Target: HxlR-family transcriptional regulator from Bacillota: MGKIKTSYICSLGLTIDLIGGKWKLVILWYLIDNTKRFTELRRLIPTITQKILTEQLRELEVSHIISRKVYPTVPPKVEYSLTSYGESLIPIINSLCDWTESYAEENNITL
Starting design (antibody VH and VL, numbered sequentially along each chain): VH: QVQLQQSGAELVRPGTSVKISCKASGYTQTSPQIGWVKQRPGHGLEWIGDIYIDVPETNYNEKFKGKATLTADTSSSTAYMQLSSLTSEDSAVYFCATGFHRAKYWGQGTTLTVSS VL: DIQMTQSSSSFSVSLGDRTTITCKASEDIYYSFAWFQQKPGNAPRLLISGATFLRTGVPSRFSGSGSGKDYTLSITSLQTEDVATYYCQQYNRRSLTFGGGTKLEIK

This is the structural model for those sequences.
């Protein structure tokens, strides 16, 4: 369960609880392109453990930023995608990436 | 530096298929994403689709579903685009590029001519 | 799909002059926007991303601006090497789209 409170001192405190940490923005960035299965996210983010990815996806789902869809196939197909809330973050994530790429170029950081 | 090297020009007959390659090198990422772009004289640039080389996850422009098939060979770091049922409308220069959008690195282009 | 419109297909401009190229999106794209330069026989070259971020190696006479649906590429003190076709691109959606291009010519 995420740490979403009923009140915050500033909006960035809520932002950190919703999408902060090492993993959530990276997961969301990969979901901009299309829907993904759990195993695809694991391969795209090879440093994340299965336990951590499960926890991060659940927190994002509980916050209504992503949705989980189960298709009735054998075996069941499970996909993750952005909700309308999650889609509203796309320009924000793009802007962070664009700013960070500029920063990296100025500071000789290989991305 | 990232480099993208595409296969050479193709002259083919209508109704056939062609496969264009894009070899990626010099990257530090574990799964480079390769996008494909079509350019016809007078028609500008059209995004076709993209693929992650190490995770063969694809995304297609709806206009190119059924026309283009994207594949990759992880061991050779090479992306492929197959174009099927060729017509004169498919005559164009085809580029591969790094990423999905705002690509920094581009291949040199592959000219495809479909001629009877 | 978001349509990207470059209303002018070509401009003729004098050396040393300032020129602007415009691009209009069919809906708000919130700075998910890039400019490319392409010379004949070459691949496109990324000039600006995020509407305003000038990429490394691009001369400082180039700049980008805009918001919402309306975006502008500005070139001050036009040089001969700036003769090219300029394309805009939006990436606010999965199916990204390009403008039709604006060819810049010297008078």
């Amino acid at each position: 369960m995420g740490k979403i409170k009923t009140s915050y001192i500033c909006s960035l405190g809520l932002t950190i609880d919703l999408i902060g940490g090492k993993w959530k923005l990276v997961i969301l960035w990969y979901l901009i392109d299309n829907t993904k299965r759990f195993t695809e996210l694991r391969r795209l983010i090879p440093t994340i453990t299965q336990k951590i990815l499960t926890e991060q996806l659940r927190e994002l789902e509980v916050s209504h930023i992503i949705s989980r869809k189960v298709y009735p196939t054998v075996p069941p197909k499970v996909e993750y995608s952005l909700t309308s809330y999650g889609e509203s973050l796309i320009p924000i994530i793009n802007s962070l990436c664009d700013w960070t790429e500029s920063y990296a170029e100025e500071n000789n950081i290989t991305l | 530096q990232v480099q993208l090297q595409q296969s050479g020009a193709e002259l083919v007959r209508p109704g056939t298929s062609v496969k264009i390659s894009c070899k990626a090198s010099g990257y530090t990422q574990t799964s480079p994403q390769i996008g494909w772009v079509k350019q016809r004289p007078g028609h500008g640039l059209e995004w076709i689709g993209d693929i992650y080389i190490d995770v063969p996850e694809t995304n297609y422009n709806e206009k190119f579903k059924g026309k283009a098939t994207l594949t990759a060979d992880t061991s050779s770091s090479t992306a492929y685009m197959q174009l099927s049922s060729l017509t004169s409308e498919d005559s164009a220069v085809y580029f591969c590029a790094t990423g999905f959008h705002r690509a920094k690195y581009w291949g040199q282009g592959t000219t495809l001519t479909v001629s009877s | 799909d978001i349509q990207m419109t470059q209303s002018s297909s070509s401009f003729s401009v004098s050396l040393g002059d300032r020129t602007t190229i415009t691009c209009k999106a069919s809906e708000d794209i919130y700075y998910s926007f890039a400019w490319f330069q392409q010379k004949p026989g070459n691949a496109p070259r990324l000039l600006i991303s995020g509407a305003t971020f000038l990429r490394t190696g691009v001369p400082s006479r180039f700049s980008g601006s805009g918001s919402g649906k309306d975006y502008t590429l500005s070139i001050t003190s036009l040089q001969t090497e700036d003769v090219a076709t300029y394309y805009c691109q939006q990436y606010n959606r999965r199916s990204l789209t390009f403008g039709g291009g604006t060819k810049l010519e010297i008078k």

Every structure here is a computed model, and whether a substitution strengthened, weakened or preserved binding was likewise judged by computation, not measured at the bench.

### Trial 1: light-chain position 94

Computed for R to F at position 94 of the light chain: essentially unaltered binding to the target. This residue sits in CDR-L3. In the baseline, here the starting design, the arginine hydrogen-bonded to the backbone of target I32 and lay against target I32, D33 and N34. The phenylalanine kept only the contact with D33. Two heavy-chain hydrogen bonds appeared elsewhere, from the D54 backbone to target R43 and from N59 to the backbone of target D33, and these may have offset the loss. The baseline stayed as it was.

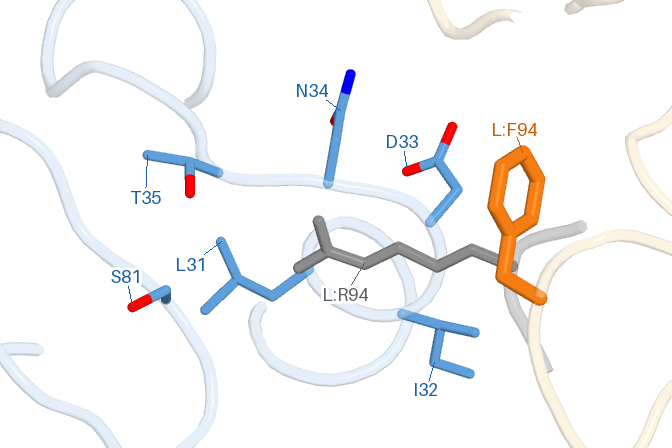
Light-chain R to F at position 94, with the old side chain in gray, the new one in orange and target residues including I32, D33 and N34 in blue. In every panel, a dashed line is a polar contact in that particular model; some don't hold up in repeat predictions, and the text doesn't count them.

### Trial 2: heavy-chain position 29

Carrying Q to W at position 29 of the heavy chain, the design was predicted to attach about as firmly as the baseline. Position 29 is in CDR-H1, and neither the glutamine nor the tryptophan held a steady contact with the target. A large aromatic ring can only help if it finds a surface to cover, which probably explains the flat result. The baseline was kept.

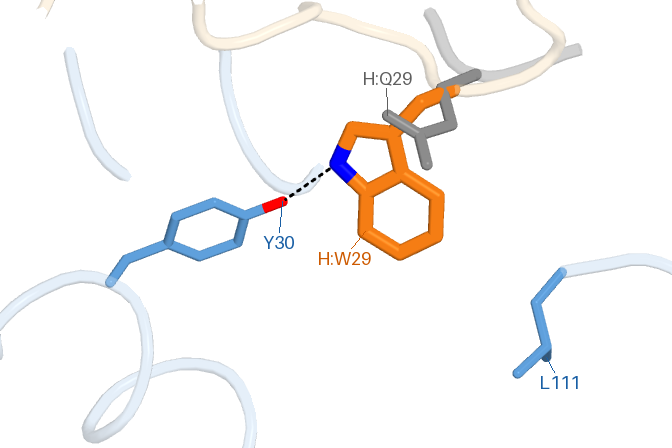
Heavy-chain Q to W at position 29, shown with target residues Y30 and L111.

### Trial 3: heavy-chain position 58 and light-chain position 55

This design paired T to K at position 58 of the heavy chain with R to Y at position 55 of the light chain. The predicted binding verdict: worsened. In the baseline, the backbone of heavy-chain T58 (CDR-H2) hydrogen-bonded to target N34, while light-chain R55 (CDR-L2) formed salt bridges with target E101 and E105. Neither replacement settled into a reliable position in the model. Tyrosine has no positive charge to offer two glutamates, so losing those salt bridges is a plausible cause, but the pair was never separated. The baseline was unchanged.

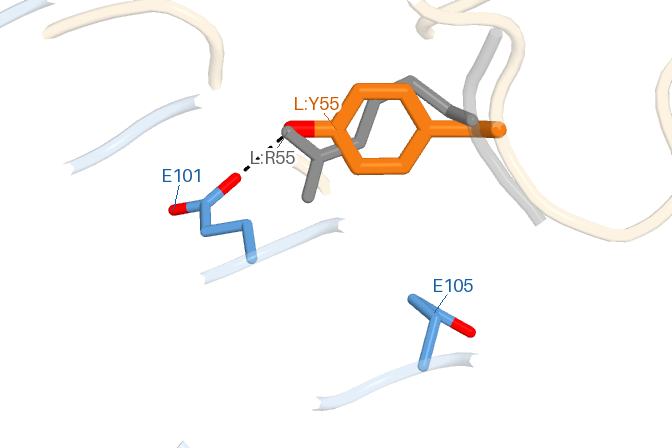
Light-chain R to Y at position 55, shown with target residues E101 and E105.

### Trial 4: heavy-chain positions 30 and 57

Computed for T to P at position 30 together with E to Q at position 57, both in the heavy chain: tighter binding to the target. T30, in CDR-H1, had made only marginal contact with target P46, and the proline rested against it properly. E57, in CDR-H2, had touched target K36 but also sat close to target E40, which carries the same negative charge. The glutamine contacted target N34 and K36. Relief of that repulsion is a likely contributor, though the two substitutions can't be credited separately. Both went into the new baseline.

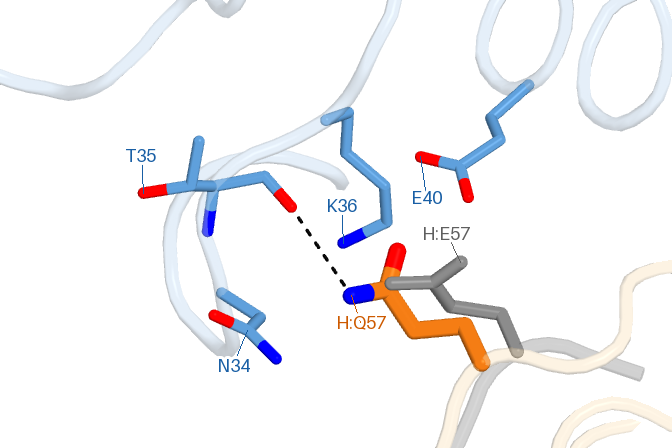
Heavy-chain E to Q at position 57, shown with target residues N34, T35, K36 and E40.

### Trial 5: light-chain positions 49 and 50

Carrying S to K at position 49 and G to S at position 50 of the light chain, the design was predicted to attach far less firmly. S49, a framework residue, had only grazed target D98; the lysine hydrogen-bonded to that residue's backbone and formed a salt bridge with target E101. G50, in CDR-L2, lost its backbone hydrogen bond to D98, although the new serine still touched that residue. Nearby, light-chain R55 lost its salt bridge with E101, F53 its contact with target W99, and T56 its backbone hydrogen bond to target E105. The new lysine perhaps competed with R55 for the same acidic partner. The baseline stayed put.

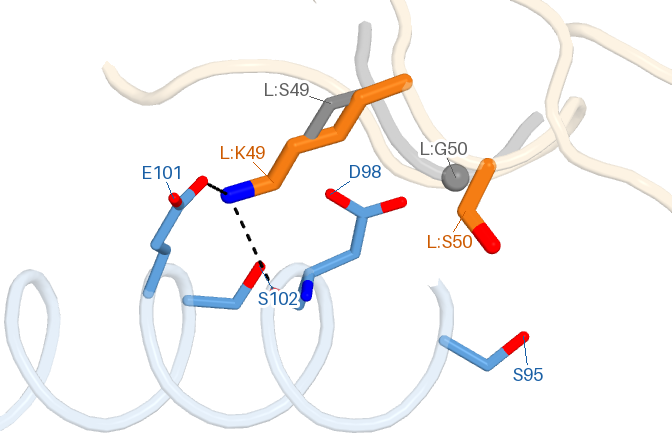
Light-chain S to K at position 49 and G to S at position 50, shown with target residues S95, D98, E101 and S102.

### Trial 6: heavy-chain position 52

Predicted binding verdict for Y to W at position 52 of the heavy chain: steady. This CDR-H2 tyrosine lay against target Y30 and L44 and hydrogen-bonded to target D33. The tryptophan kept all of that and also reached target W29. Around it, heavy-chain N59 exchanged some contacts with target D33 and N34 for others. One large aromatic replaced another that could do the same job, which fits the even result. The baseline kept its tyrosine.

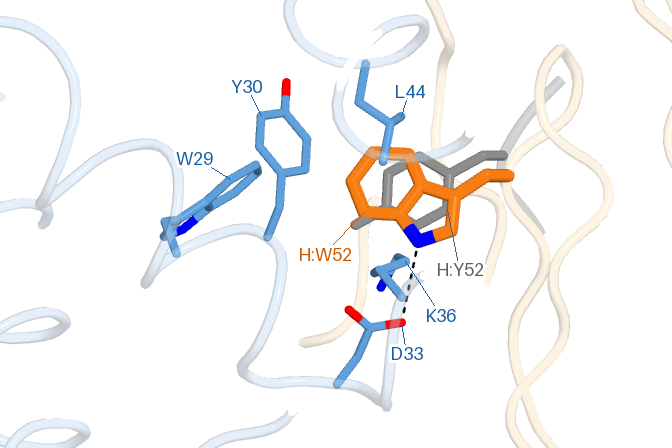
Heavy-chain Y to W at position 52, shown with target residues W29, Y30, D33, K36 and L44.

### Trial 7: heavy-chain position 102 and light-chain position 53

Computed for R to W at position 102 of the heavy chain with F to H at position 53 of the light chain: roughly unaltered binding to the target. R102, in CDR-H3, had formed salt bridges with target D98 and E101, and the tryptophan held no steady contact. F53, in CDR-L2, had covered target D98, W99 and S102; the histidine kept D98 and hydrogen-bonded to S102. Heavy-chain F100 moved onto target C97, D98 and E101, which may have compensated for the lost arginine. The baseline was not replaced.

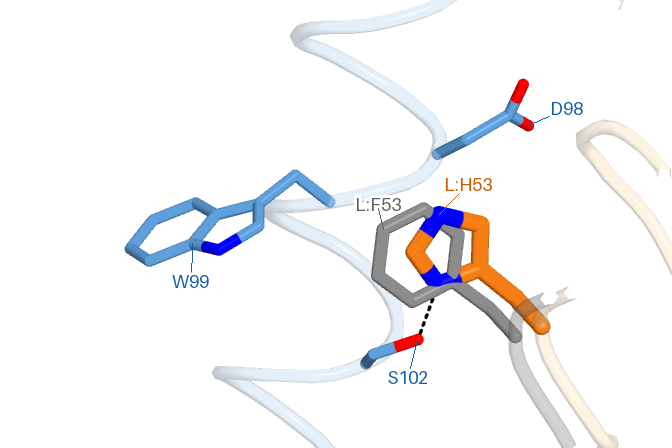
Light-chain F to H at position 53, shown with target residues D98, W99 and S102.

### Trial 8: light-chain position 53

Carrying F to S at position 53 of the light chain, and nothing else new, the design was predicted to attach less firmly. The phenylalanine's contacts with target D98, W99 and S102 shrank to a faint touch on S102, and light-chain Y91 lost its packing against D98. Serine is probably too small to cover the surface that the aromatic ring had filled. The baseline kept F53.

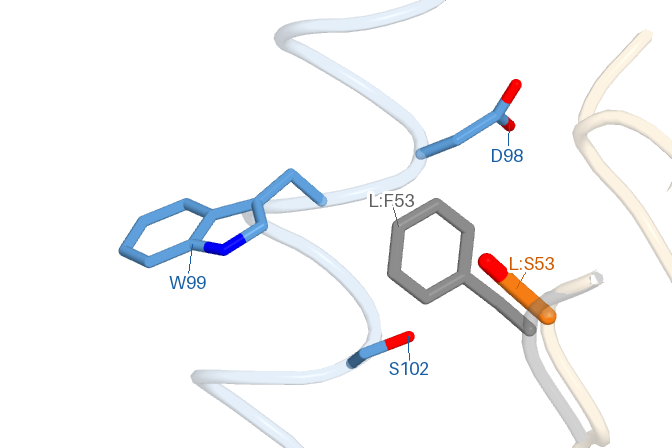
Light-chain F to S at position 53, shown with target residues D98, W99 and S102.

### Trial 9: light-chain positions 50 and 56

This design combined G to R at position 50 with T to I at position 56, both in CDR-L2 of the light chain. The predicted binding verdict: badly worsened. The arginine gave up G50's backbone hydrogen bond to target D98 but gained contacts with target S95 and D98. The isoleucine still touched target E105, without either of T56's hydrogen bonds to it. Isoleucine's side chain cannot hydrogen-bond, so that loss is expected, but the trial doesn't show which substitution did more harm. The baseline stood.

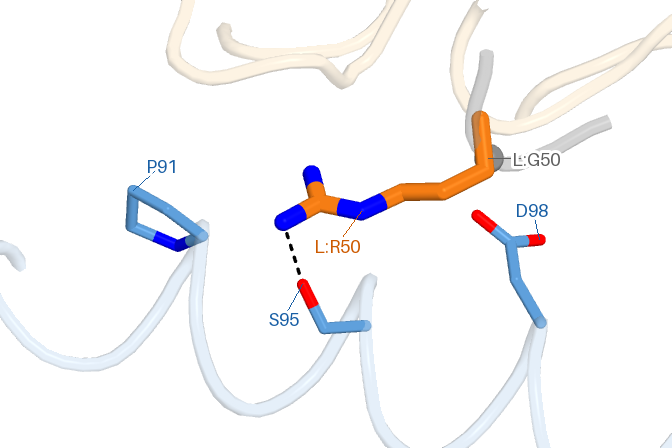
Light-chain G to R at position 50, shown with target residues P91, S95 and D98.

### Trial 10: heavy-chain position 31

Computed for S to R at position 31 of the heavy chain: binding to the target much the same. This CDR-H1 serine had only skimmed target L44, and the arginine found no steady contact at all. Heavy-chain P30 also lost its contact with target P46, and N59 its packing against target D33, yet the ranking hardly moved. The contacts alone don't explain why those losses cost so little. The baseline was retained.

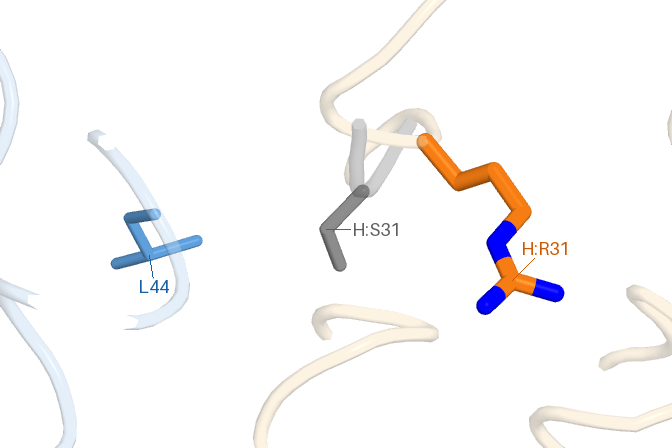
Heavy-chain S to R at position 31, shown with target residue L44.

### Trial 11: heavy-chain position 30

Carrying P to Y at position 30 of the heavy chain, the design was predicted to attach less firmly than the baseline. The tyrosine still rested against target P46, just as the proline had. The one recorded loss was distant: heavy-chain R102 no longer packed against target D98. That is thin evidence, and the contacts don't really account for the drop. P30 stayed in the baseline.

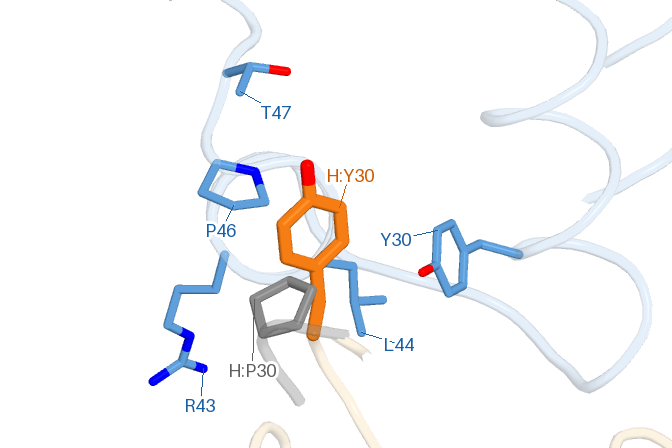
Heavy-chain P to Y at position 30, shown with target residues Y30, R43, L44, P46 and T47.

### Trial 12: heavy-chain position 55

Predicted binding verdict for V to I at position 55 of the heavy chain: improved. The valine, in CDR-H2, had nestled against target E40, R43 and L44. The isoleucine kept all three and added target K36, while heavy-chain F100 gained a contact with target I32. Isoleucine is slightly larger and just as nonpolar, so fuller coverage of this patch is the likely reason. I55 joined the baseline.

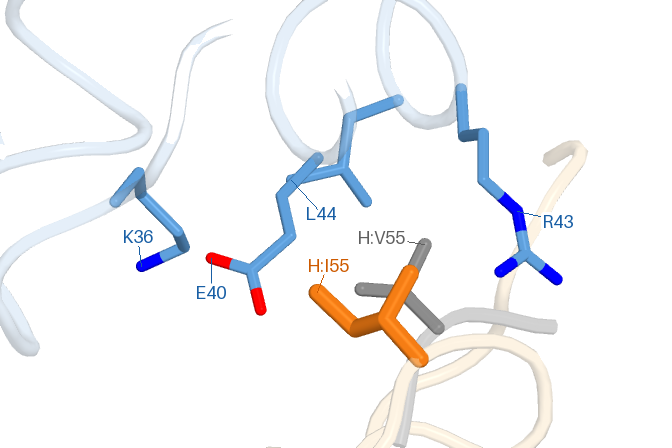
Heavy-chain V to I at position 55, shown with target residues K36, E40, R43 and L44.

### Trial 13: heavy-chain position 59 and light-chain position 49

Computed for N to S at position 59 of the heavy chain with S to Y at position 49 of the light chain: no real change in binding to the target. S59 (CDR-H2) kept the hydrogen bond to target N34 but not the one to D33. Y49 gained much more, touching target D98, E101, S102 and E105 and hydrogen-bonding to E105 and the S102 backbone. Against that, light-chain G50 lost its backbone hydrogen bond to D98 and R55 its salt bridge with E101. Gains and losses seem to have roughly cancelled. The baseline was unchanged.

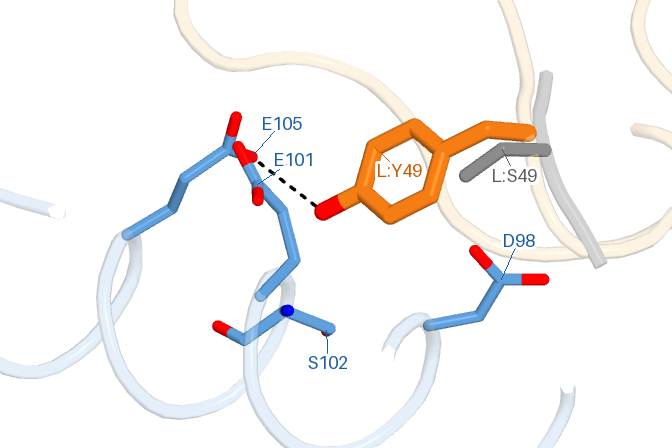
Light-chain S to Y at position 49, shown with target residues D98, E101, S102 and E105.

### Trial 14: heavy-chain position 52 and light-chain position 30

Carrying Y to P at position 52 of the heavy chain and Y to N at position 30 of the light chain, the design was predicted to attach far less firmly. P52 held no steady contact, so the hydrogen bond to target D33 and the packing against D33, K36 and L44 all went. Heavy-chain Q57 also lost its contacts with K36. In CDR-L1, N30 still touched target P91, as the tyrosine had. Proline has neither an aromatic ring nor a hydroxyl, which makes position 52 the likelier culprit, though the pair was not split. The baseline held.

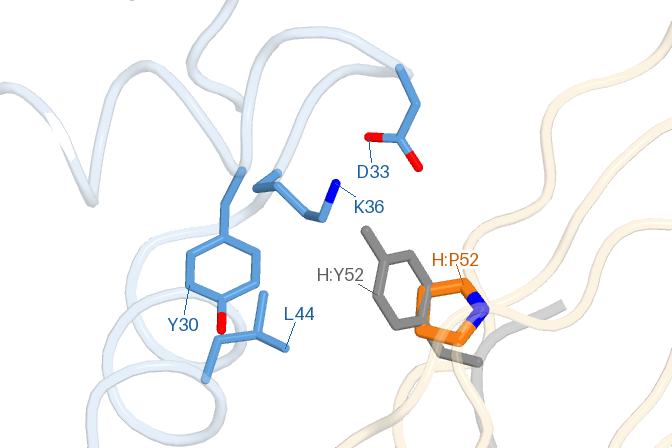
Heavy-chain Y to P at position 52, shown with target residues Y30, D33, K36 and L44.

### Trial 15: light-chain position 92

Predicted binding verdict for N to L at position 92 of the light chain: improved. The asparagine, in CDR-L3, had made only glancing contact with target I90, P91 and N94. The leucine settled against P91, and a nonpolar side chain plausibly suits that proline better than a polar one. Heavy-chain F100 lost its contact with target I32 without spoiling the result. L92 entered the baseline.

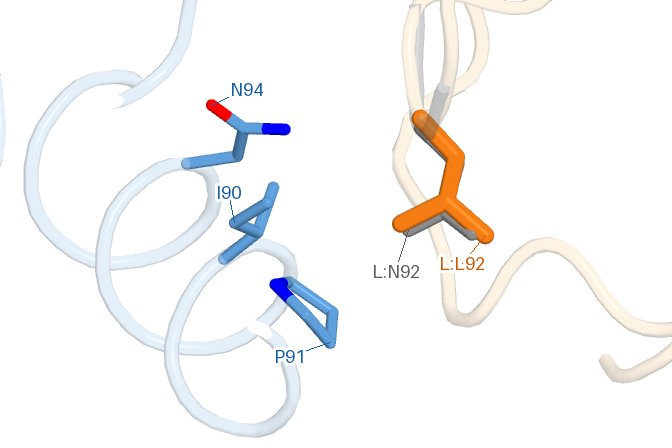
Light-chain N to L at position 92, shown with target residues I90, P91 and N94.

### Trial 16: heavy-chain position 100

Computed for F to H at position 100 of the heavy chain: practically unaltered binding to the target. By this stage the CDR-H3 phenylalanine had no steady contact. The histidine did lie against target D33, but that single extra contact apparently added little. F100 remained.

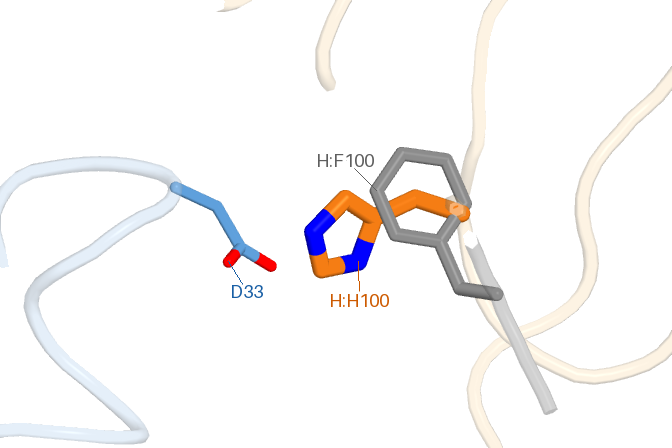
Heavy-chain F to H at position 100, shown with target residue D33.

### Where the design ended up

The best design was the baseline from trial 15, carrying T30P, V55I and E57Q in the heavy chain and N92L in the light chain. It was predicted to bind far better than the starting design.

Final design: VH: QVQLQQSGAELVRPGTSVKISCKASGYTQPSPQIGWVKQRPGHGLEWIGDIYIDIPQTNYNEKFKGKATLTADTSSSTAYMQLSSLTSEDSAVYFCATGFHRAKYWGQGTTLTVSS VL: DIQMTQSSSSFSVSLGDRTTITCKASEDIYYSFAWFQQKPGNAPRLLISGATFLRTGVPSRFSGSGSGKDYTLSITSLQTEDVATYYCQQYLRRSLTFGGGTKLEIK

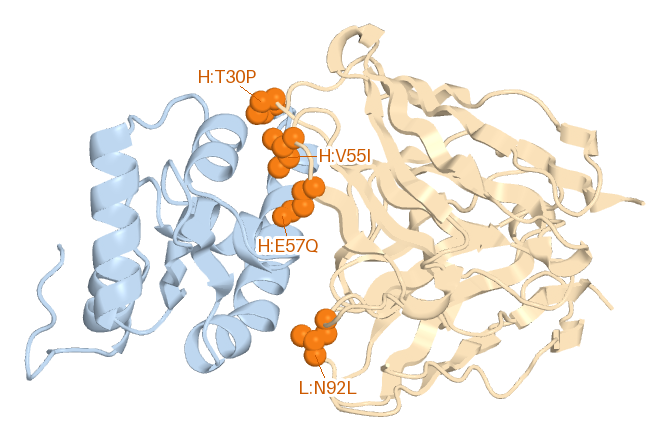
The whole final complex, with the target in pale blue, the binder in pale orange and the side chains that differ from the start as orange spheres.

### What this target wants from a binder

The predictions favor a heavy-chain CDR-H2 that covers the target's Y30, K36, R43 and L44. Position 52 wants a large aromatic: tyrosine and tryptophan ranked alike, while proline, tested alongside another substitution, did very poorly. Position 55 wants a nonpolar side chain, with isoleucine favored over valine. Position 57 appears to suit a neutral polar residue that can reach K36 without placing a negative charge beside E40, though glutamine arrived together with P30. At position 30, proline was favored over tyrosine.

On the light chain, position 53 needs enough bulk to cover D98, W99 and S102. Phenylalanine was favored over serine, and histidine was tolerated in a paired trial. Leucine at position 92 suits P91. Glycine at position 50 looks worth keeping, since both designs that replaced it fell sharply, though each carried a second substitution.

The target's acidic residues D33, D98, E101 and E105 invite positive partners, and light-chain R55 fits that role. Charge alone isn't a guarantee, however: replacing light-chain R94, or heavy-chain R102 in a pair, cost little. Heavy-chain positions 29, 31 and 100 looked tolerant, so the predictions give little reason to spend effort there.